Side-chain changes in a minibinder against a KfrA domain-containing protein

The starting design was a 67-residue minibinder made of two helices joined by a loop. It lay along the C-terminal helix of its target, a KfrA N-terminal DNA-binding domain-containing protein from Burkholderiales. All structures and effects on binding described here were computed, and none was measured.

Target sequence: MSSQTPAADLAREVEPAHSHPRTEAALQRLRQAMAQIEAEIEAHGGSYPYNHGRMTQSELCRRADVKKATLQNPVHKDTTRVEVMSWCDAINARLAQTRDAARLQLAASADASSAEPQSLLDQLASLQQRLDAAESLVEQLQVQNRQLRAQLGLD

Starting binder sequence: MTKEEKKKALAKLMKKLEEIRESLKEAHKDMVKSFGSPQSKKDEKRFNRIYKEFYKQADKIKKVFKS

This is the structural model for those sequences.
């Protein structure tokens, strides 16, 4: 089941590299953003701090600094676009698992004294998850700022 | 961007991010208090607006990191 490693798929450059050098740069940025997003989700305990906690093709393009129309180019329609769609689905499935776990925790906390509808509990869990993700992002950026200051010799 | 310009820009952007984070925490408290009432819809819109601002601010900071 390891025949589908993303790195092996990304190493094929024979045909596309010949025809569209700027397109290859955009594909590289997309794949770099995908890896960065995966690392960020793991660092945030399974949450995504942007785009209301959801992954879309538009959000990936935003993070990669790539126009979404690039994915709709006929040259890439059956390859890169499919890869991105599958990746977004996998990411969103992972993010949903985090929301479901948070919802169950919140429901346990709201125990026998509450008869709130399930949709209200989902809303509360989503709200808390987004606040927690924002707090985690602040901490991440503070760390990165300190590291950059040290790298630049400004401490 | 020079090293000193980057330092000054990041200091201002990080301070603003923390201010928006505090606004987001207040919007969260208001949303929780009004939950289940008609007011909750206005409070949710406010929270979402501030969350979008937080998101934009984080992006500005990341751009300076890369500059």
């Amino acid at each position: 089941m390891s025949s589908q490693t993303p790195a092996a798929d990304l190493a094929r450059e024979v045909e596309p590299a010949h025809s569209h050098p700027r397109t290859e740069a955009a594909l590289q940025r997309l794949r770099q953003a995908m890896a960065q997003i995966e690392a960020e989700i793991e660092a945030h305990g399974g949450s995504y701090p942007y785009n209301h906690g959801r992954m879309t093709q538009s959000e990936l393009c935003r993070r990669a600094d790539v126009k979404k129309a690039t994915l709709q180019n006929p040259v890439h329609k059956d390859t890169t676009r499919v890869e991105v769609m599958s990746w977004c689905d996998a990411i969103n499935a992972r993010l949903a698992q985090t929301r479901d776990a948070a919802r169950l925790q919140l429901a346990a906390s709201a125990d026998a004294s509450s008869a709130e509808p399930q949709s209200l509990l989902d809303q509360l869990a989503s709200l808390q998850q987004r606040l927690d993700a924002a707090e985690s992002l602040v901490e991440q950026l503070q760390v990165q700022n300190r590291q950059l200051r040290a790298q630049l010799g400004l401490d | 961007m020079t090293k000193e310009e980057k330092k000054k820009a990041l200091a201002k952007l990080m301070k603003k991010l923390e201010e928006i984070r505090e606004s987001l925490k207040e919007a969260h408290k208001d949303m929780v208090k009004s939950f289940g009432s008609p007011q909750s819809k206005k409070d949710e819109k406010r929270f979402n607006r501030i969350y979008k601002e937080f998101y934009k601010q984080a992006d500005k900071i990341k751009k300076v990191f890369k500059s």

Both binder helices covered a largely hydrophobic stripe running from target L120 to L152, with polar contacts to target Q128, R130, E135 and Q142. The second binder helix also reached an earlier part of the target chain, around P49 to R63. Each mutant was made from, and compared with, the best design so far, called the template. All changes refer to binder residues.

(1) K3M+M14Y was predicted to bind far worse. In the first helix of the template, K3 lay against target L152 and M14 against target L141 and Q142. The mutant could not be placed reliably on the target, so its contacts offered no explanation. Tyrosine brings a rigid ring and a hydroxyl that can be costly to bury, but either change could have been responsible.

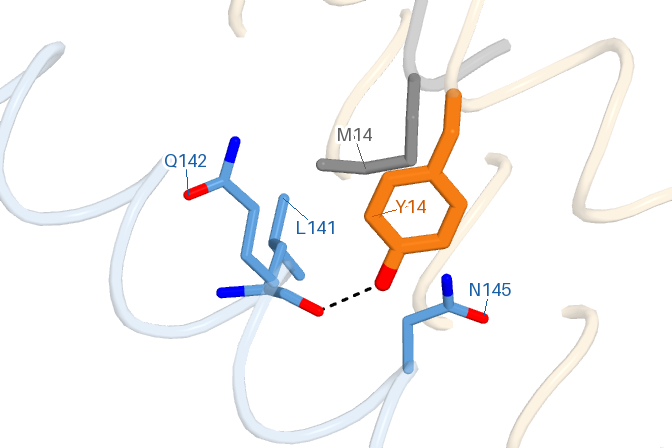
M14Y near target L141, Q142 and N145, with the old side chain gray, the new one orange and target residues blue. Only one of the repeated predictions is pictured each time, with dashes for its possible hydrogen bonds; the discussion ignores those that don't recur across predictions.

(2) Y55E+A58G was computed to be unfavorable. Binder Y55, in the second helix, had rested on target Y50 and N51 and hydrogen-bonded to target E59 and R62, while binder A58 grazed target Y50, L137 and L141. No dependable binding mode emerged. Replacing the ring with a short acid may have removed useful packing, although the two changes were not separated.

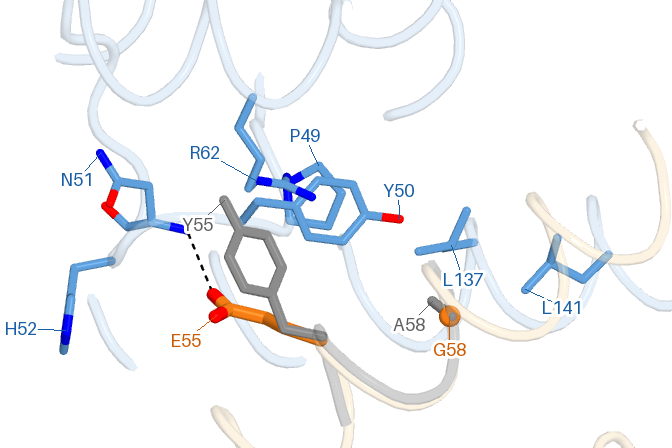
Y55E+A58G with target Y50, N51, R62, L137 and L141.

(3) E4L+K6R was expected to reduce affinity. Near the binder's N-terminus, neither E4 nor L4 held a lasting contact, so the added hydrophobic surface found no partner. K6 had packed against target L148, which R6 only brushed. That weaker packing was a possible cause.

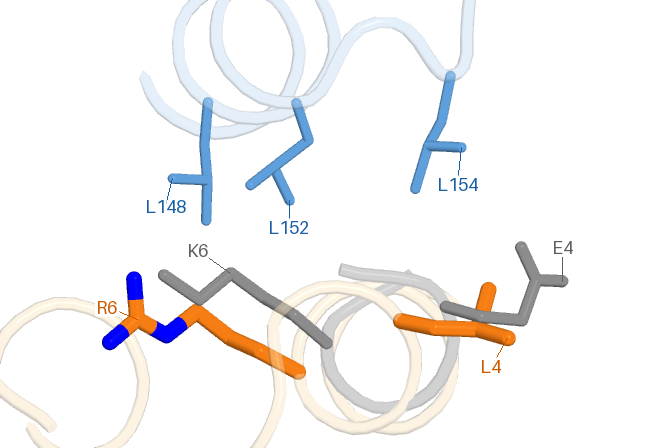
E4L+K6R with target L148, L152 and L154.

(4) Y55L+A58W was predicted to be strongly deleterious. Leucine could not supply the hydrogen bonds that binder Y55 made to target E59 and R62, and tryptophan put the largest side chain where a methyl group already reached target L137 and L141. Crowding was plausible but remained an inference, because the mutant's placement was uncertain.

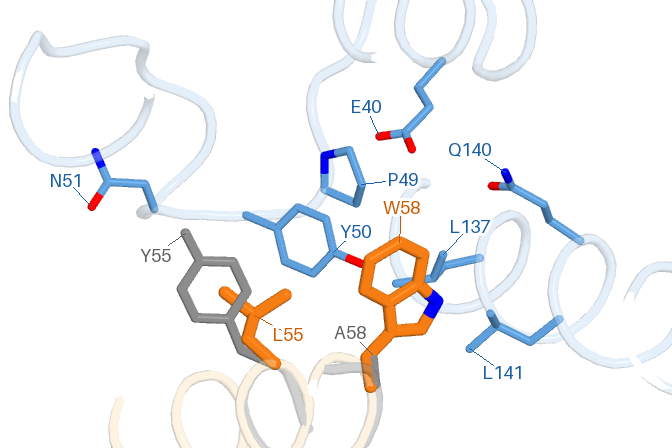
Y55L+A58W laid onto the template's pose, with target Y50, N51, L137 and L141.

(5) K3S+A58S was predicted to bind worse. Serine at position 3 lacked the aliphatic stretch that lysine laid on target L152, and serine at position 58 brought a hydroxyl toward target L137 and L141. Either could suit these leucines poorly, but the model gave no trustworthy arrangement in which to check.

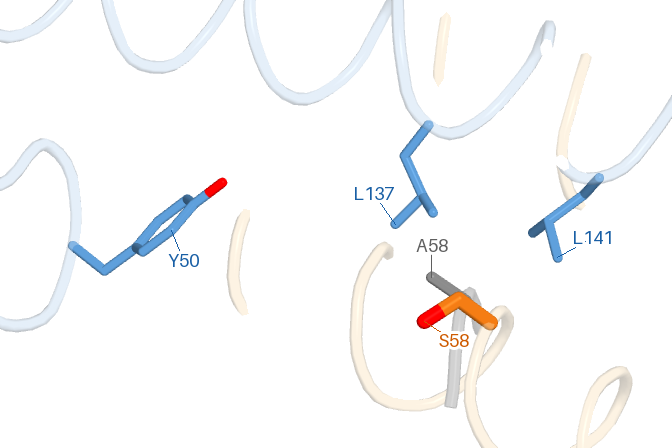
A58S beside target Y50, L137 and L141.

(6) M14K+H28A was computed to be unfavorable. Binder K14 kept the contact with target Q142 but lost L141, and binder A28 still met target L127 and L131 but could not hydrogen-bond to Q128. Binder L17 also came away from target V138. These losses apparently outweighed a new salt bridge from binder K25 to target E135, and the starting design remained the template.

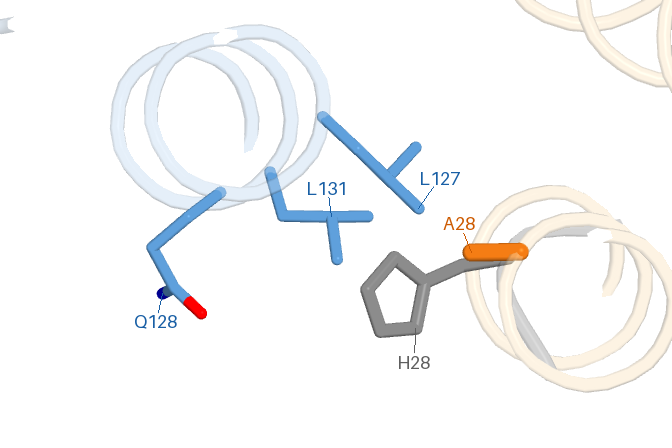
H28A with target L127, Q128 and L131.

(7) F35A+P38K was predicted to bind better and became the template. In the binder's loop, F35 had covered target L120, Q123 and L124, whereas A35 contacted only L120. Position 38, early in the second helix, made no stable contact as either residue. The salt bridge from binder D59 to target R62 and the packing of binder F65 on target L141 also disappeared. The contacts therefore did not explain the gain, which may have come from how the loop and helix were arranged.

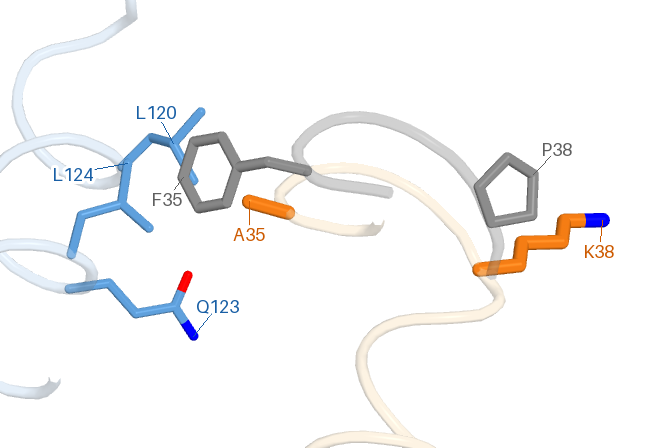
F35A+P38K with target L120, Q123 and L124.

(8) M14F+K25R was expected to enhance affinity, and both changes were carried forward. Binder F14 retained methionine's contacts with target L141 and Q142 and extended to N145. Binder K25 had only skimmed target L131 and E135, while R25 formed a salt bridge with E135. A broad nonpolar ring and a long cation both suited their surroundings, so the credit could not be divided. The contrast with mutant 1 suggested that ring size alone had not been the problem there.

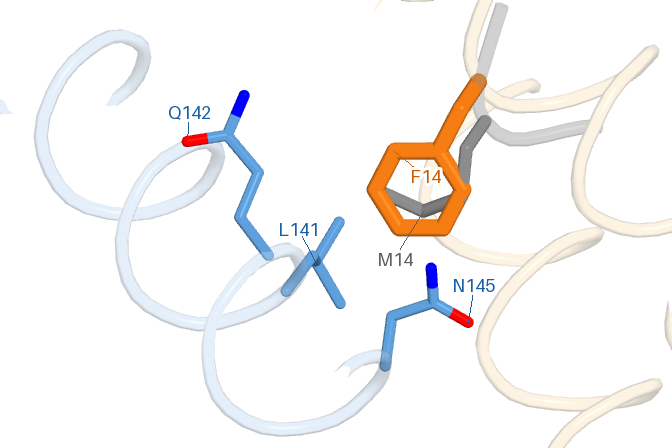
M14F against target L141, Q142 and N145.

(9) N48D+K56A was predicted to be neutral and was not retained. In the second helix, the hydrogen bond from N48 to target R130 became a salt bridge from D48, and position 56 stayed clear of the target. An exposed ion pair must compete with water, which may be why it offered no evident advantage over the hydrogen bond.

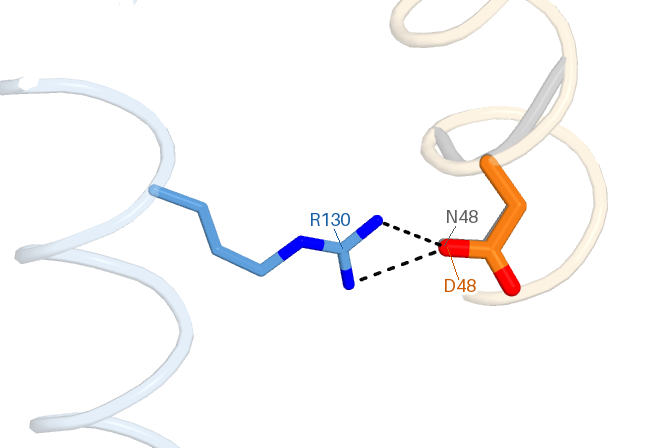
N48D and target R130, with the old binder laid onto the new pose.

(10) K7S+A58V left predicted binding about the same, and the template was kept. Binder K7 had packed on target L154 while sitting near the like charge of target R149. S7 gave up that packing and hydrogen-bonded to R149. Binder V58 pressed against target L137 and L141, which alanine had scarcely reached. The nonpolar site thus accommodated a modestly larger side chain, though the pair brought no net gain.

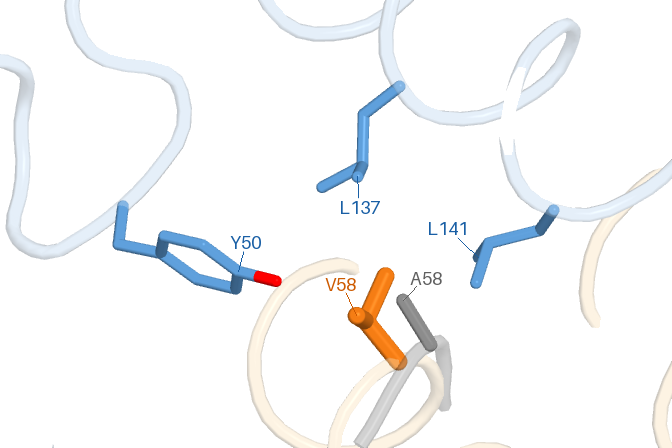
A58V with target Y50, L137 and L141.

(11) R25E+E44I was predicted to bind much worse. Binder E25 replaced the salt bridge to target E135 with a close approach of two negative charges. Binder I44 reached target L127, where E44 had made no consistent contact, but the binder shifted. Its L17 left target V138, its H28 left target L127, and its E18 lost the hydrogen bond to target Q142. Charge repulsion was the likeliest cause, although I44 may have contributed.

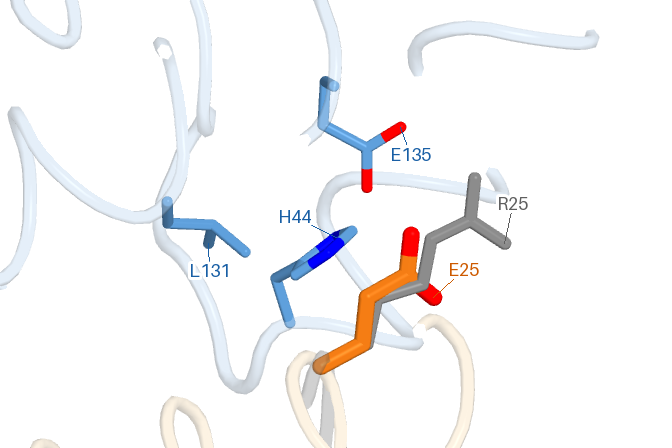
R25E with target L131 and E135, the old binder laid onto the new pose.

(12) M31T+Y51S was computed to be favorable and gave the next template. Binder T31, late in the first helix, preserved methionine's packing on target L127. Binder Y51 had lain on target R130 and hydrogen-bonded to the target backbone, including at P49, whereas S51 only just reached R130. Binder H28 gained packing against target Q128. The smaller side chains may have let the helices settle closer, but the contacts explained the gain only in part.

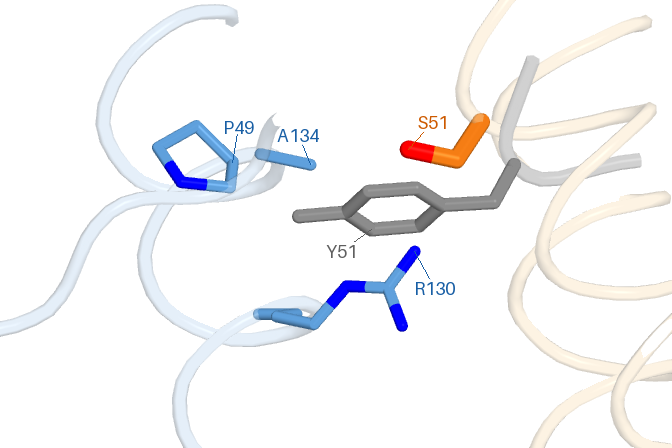
Y51S with target P49, R130 and A134.

(13) E4D+R21E was expected to reduce affinity sharply. Binder R21, midway along the first helix, had packed on target E135 and V138 and formed a salt bridge with E135. The mutant bound in a different pose, with E21 against target L137. Position 4 lost only a glancing contact with target L154, so the charge reversal beside target E135 was the more probable cause.

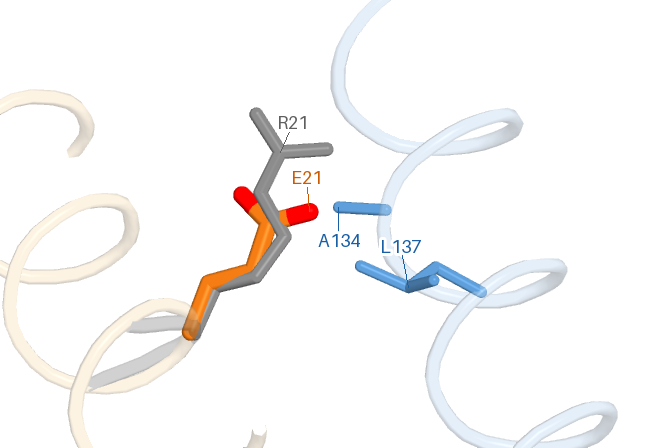
R21E with target A134 and L137, the old binder laid onto the new pose.

(14) E4N+R21Y was predicted to be neutral and was not adopted. Binder N4 had no regular partner. Binder Y21 could not form a salt bridge, but its ring spread across target L131, A134, E135 and V138. Binder R25 also gave up its bridge to target E135 and packed on L131. Wider packing seemed to offset the lost ion pairs, indicating that position 21 did not strictly need a positive charge.

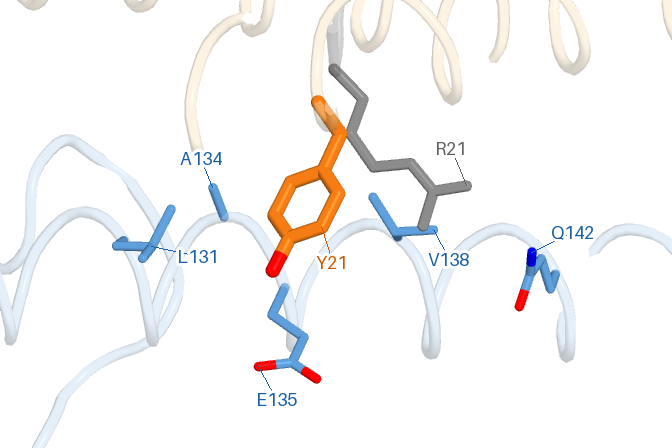
R21Y over target L131, A134, E135 and V138.

(15) R21E+N48D was computed to be highly unfavorable. The binder again adopted another pose, in which its E21 paired with target R130 and lay on L137, away from E135 and V138. Binder D48 lost target R130 and made only slight contact with R149. Since N48D had been tolerated in mutant 9, this result and mutant 13 together pointed to the acid at position 21.

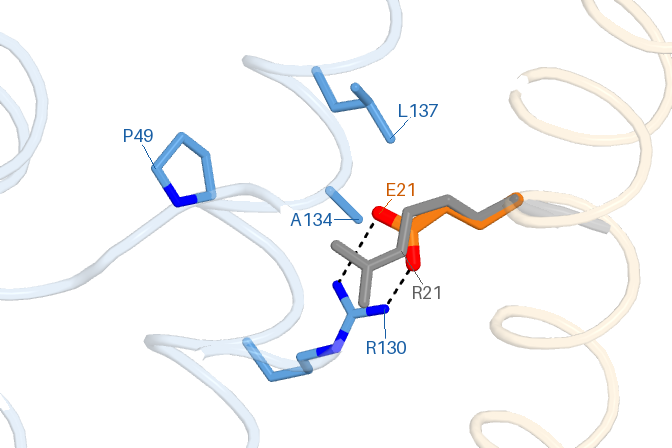
R21E with target R130, A134 and L137, the old binder laid onto the new pose.

(16) F47Y+A58G made little difference to predicted affinity and was set aside. Binder F47 had packed on target L127 and R130, while the more polar Y47 kept only R130. Binder G58 retained a marginal contact with target L141 but none with L137, and binder H28 lost both its hydrogen bond and its packing to target Q128. The contacts did not show why these losses were tolerated. Glycine's tolerance here made Y55E the stronger suspect in mutant 2, though the template had changed.

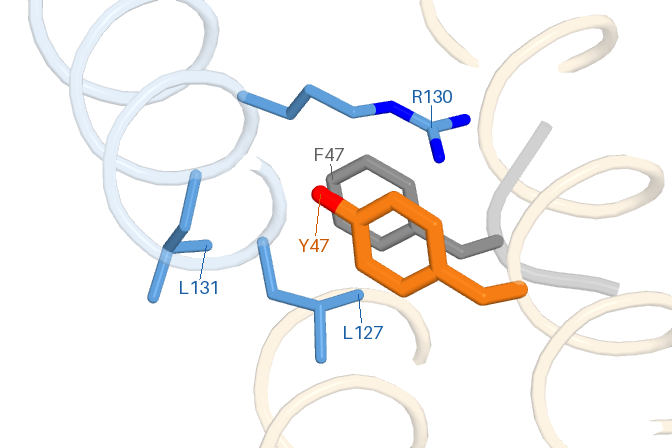
F47Y with target L127, R130 and L131.

(17) K3R+F65M was predicted to bind about as well as the template, which was retained. Binder R3 lay on target L152 as lysine had. At the end of the second helix, M65 matched phenylalanine's contacts with target Q144, N145 and L148. Both sites appeared to accept another long side chain of similar character.

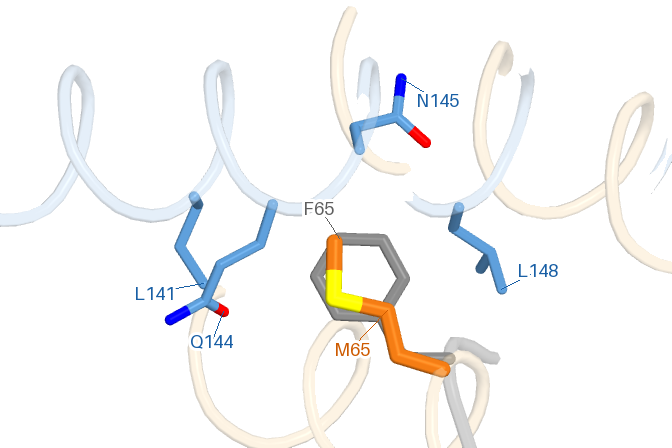
F65M with target L141, Q144, N145 and L148.

(18) G36V+I61H was predicted to be severely deleterious. G36, in the binder's loop, had lightly touched target L120, and I61 had packed on target L141. The mutant's position on the target could not be established. Valine may have restricted a turn that relied on glycine, or the polar histidine may have suited the leucine poorly.

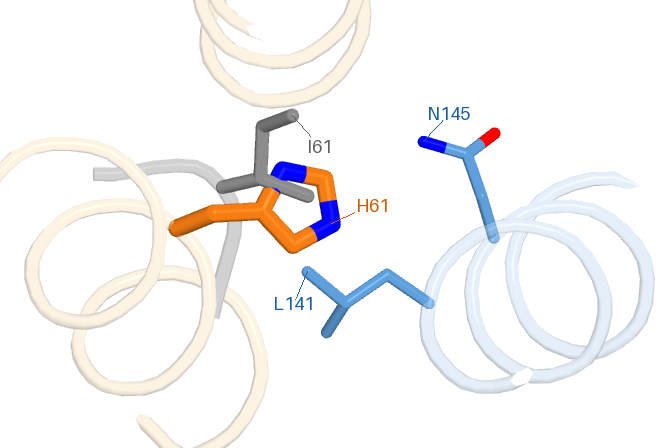
I61H beside target L141 and N145.

The best design overall was mutant 12, which carried M14F+K25R+M31T+F35A+P38K+Y51S. It was predicted to bind far better than the starting design, with a confidently modelled interface.

Final binder sequence: MTKEEKKKALAKLFKKLEEIRESLREAHKDTVKSAGSKQSKKDEKRFNRISKEFYKQADKIKKVFKS

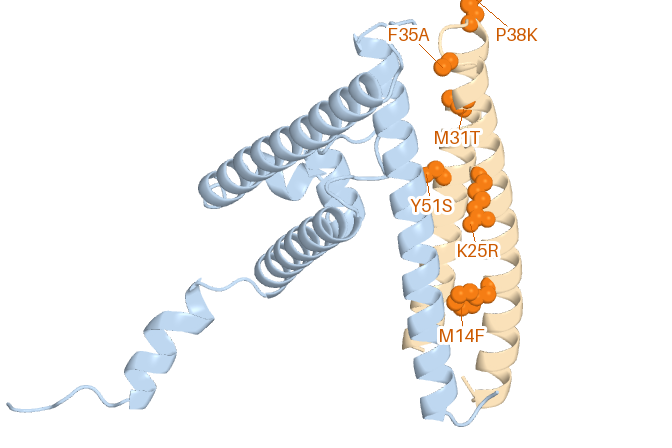
The final complex, with the target pale blue, the binder pale orange and the side chains that differ from the start shown as orange spheres.

The predictions favored a binder that followed the target's long helix, and the early contacts around target P49 to R63 were no longer prominent in the final model. Nonpolar side chains carried the core: binder F14 and I61 on target L141, binder L17 and F54 on target V138, binder L24 on target L131, binder F47 on target L127 and binder Y55 on target L137. Of these, L17, L24 and F54 were never varied. Toward the target's C-terminus, the models accepted phenylalanine or methionine at binder position 65 and a long basic residue at position 3. Binder H28, E18 and N48 added hydrogen bonds to target Q128, Q142 and R130, respectively.

Beside target E135, the predictions favored arginine at binder positions 21 and 25, with tyrosine a comparable option at 21. They also favored smaller residues at binder positions 31, 35 and 51, and accepted glycine, alanine or valine at 58. The clearest thing to avoid was an acid at position 21 or 25. Tyrosine or lysine at 14, tryptophan or serine at 58, loss of the ring at 55, valine at 36 and histidine at 61 also appeared only in mutants predicted to bind worse. Because every change was made as one of a pair, these individual preferences remained inferences.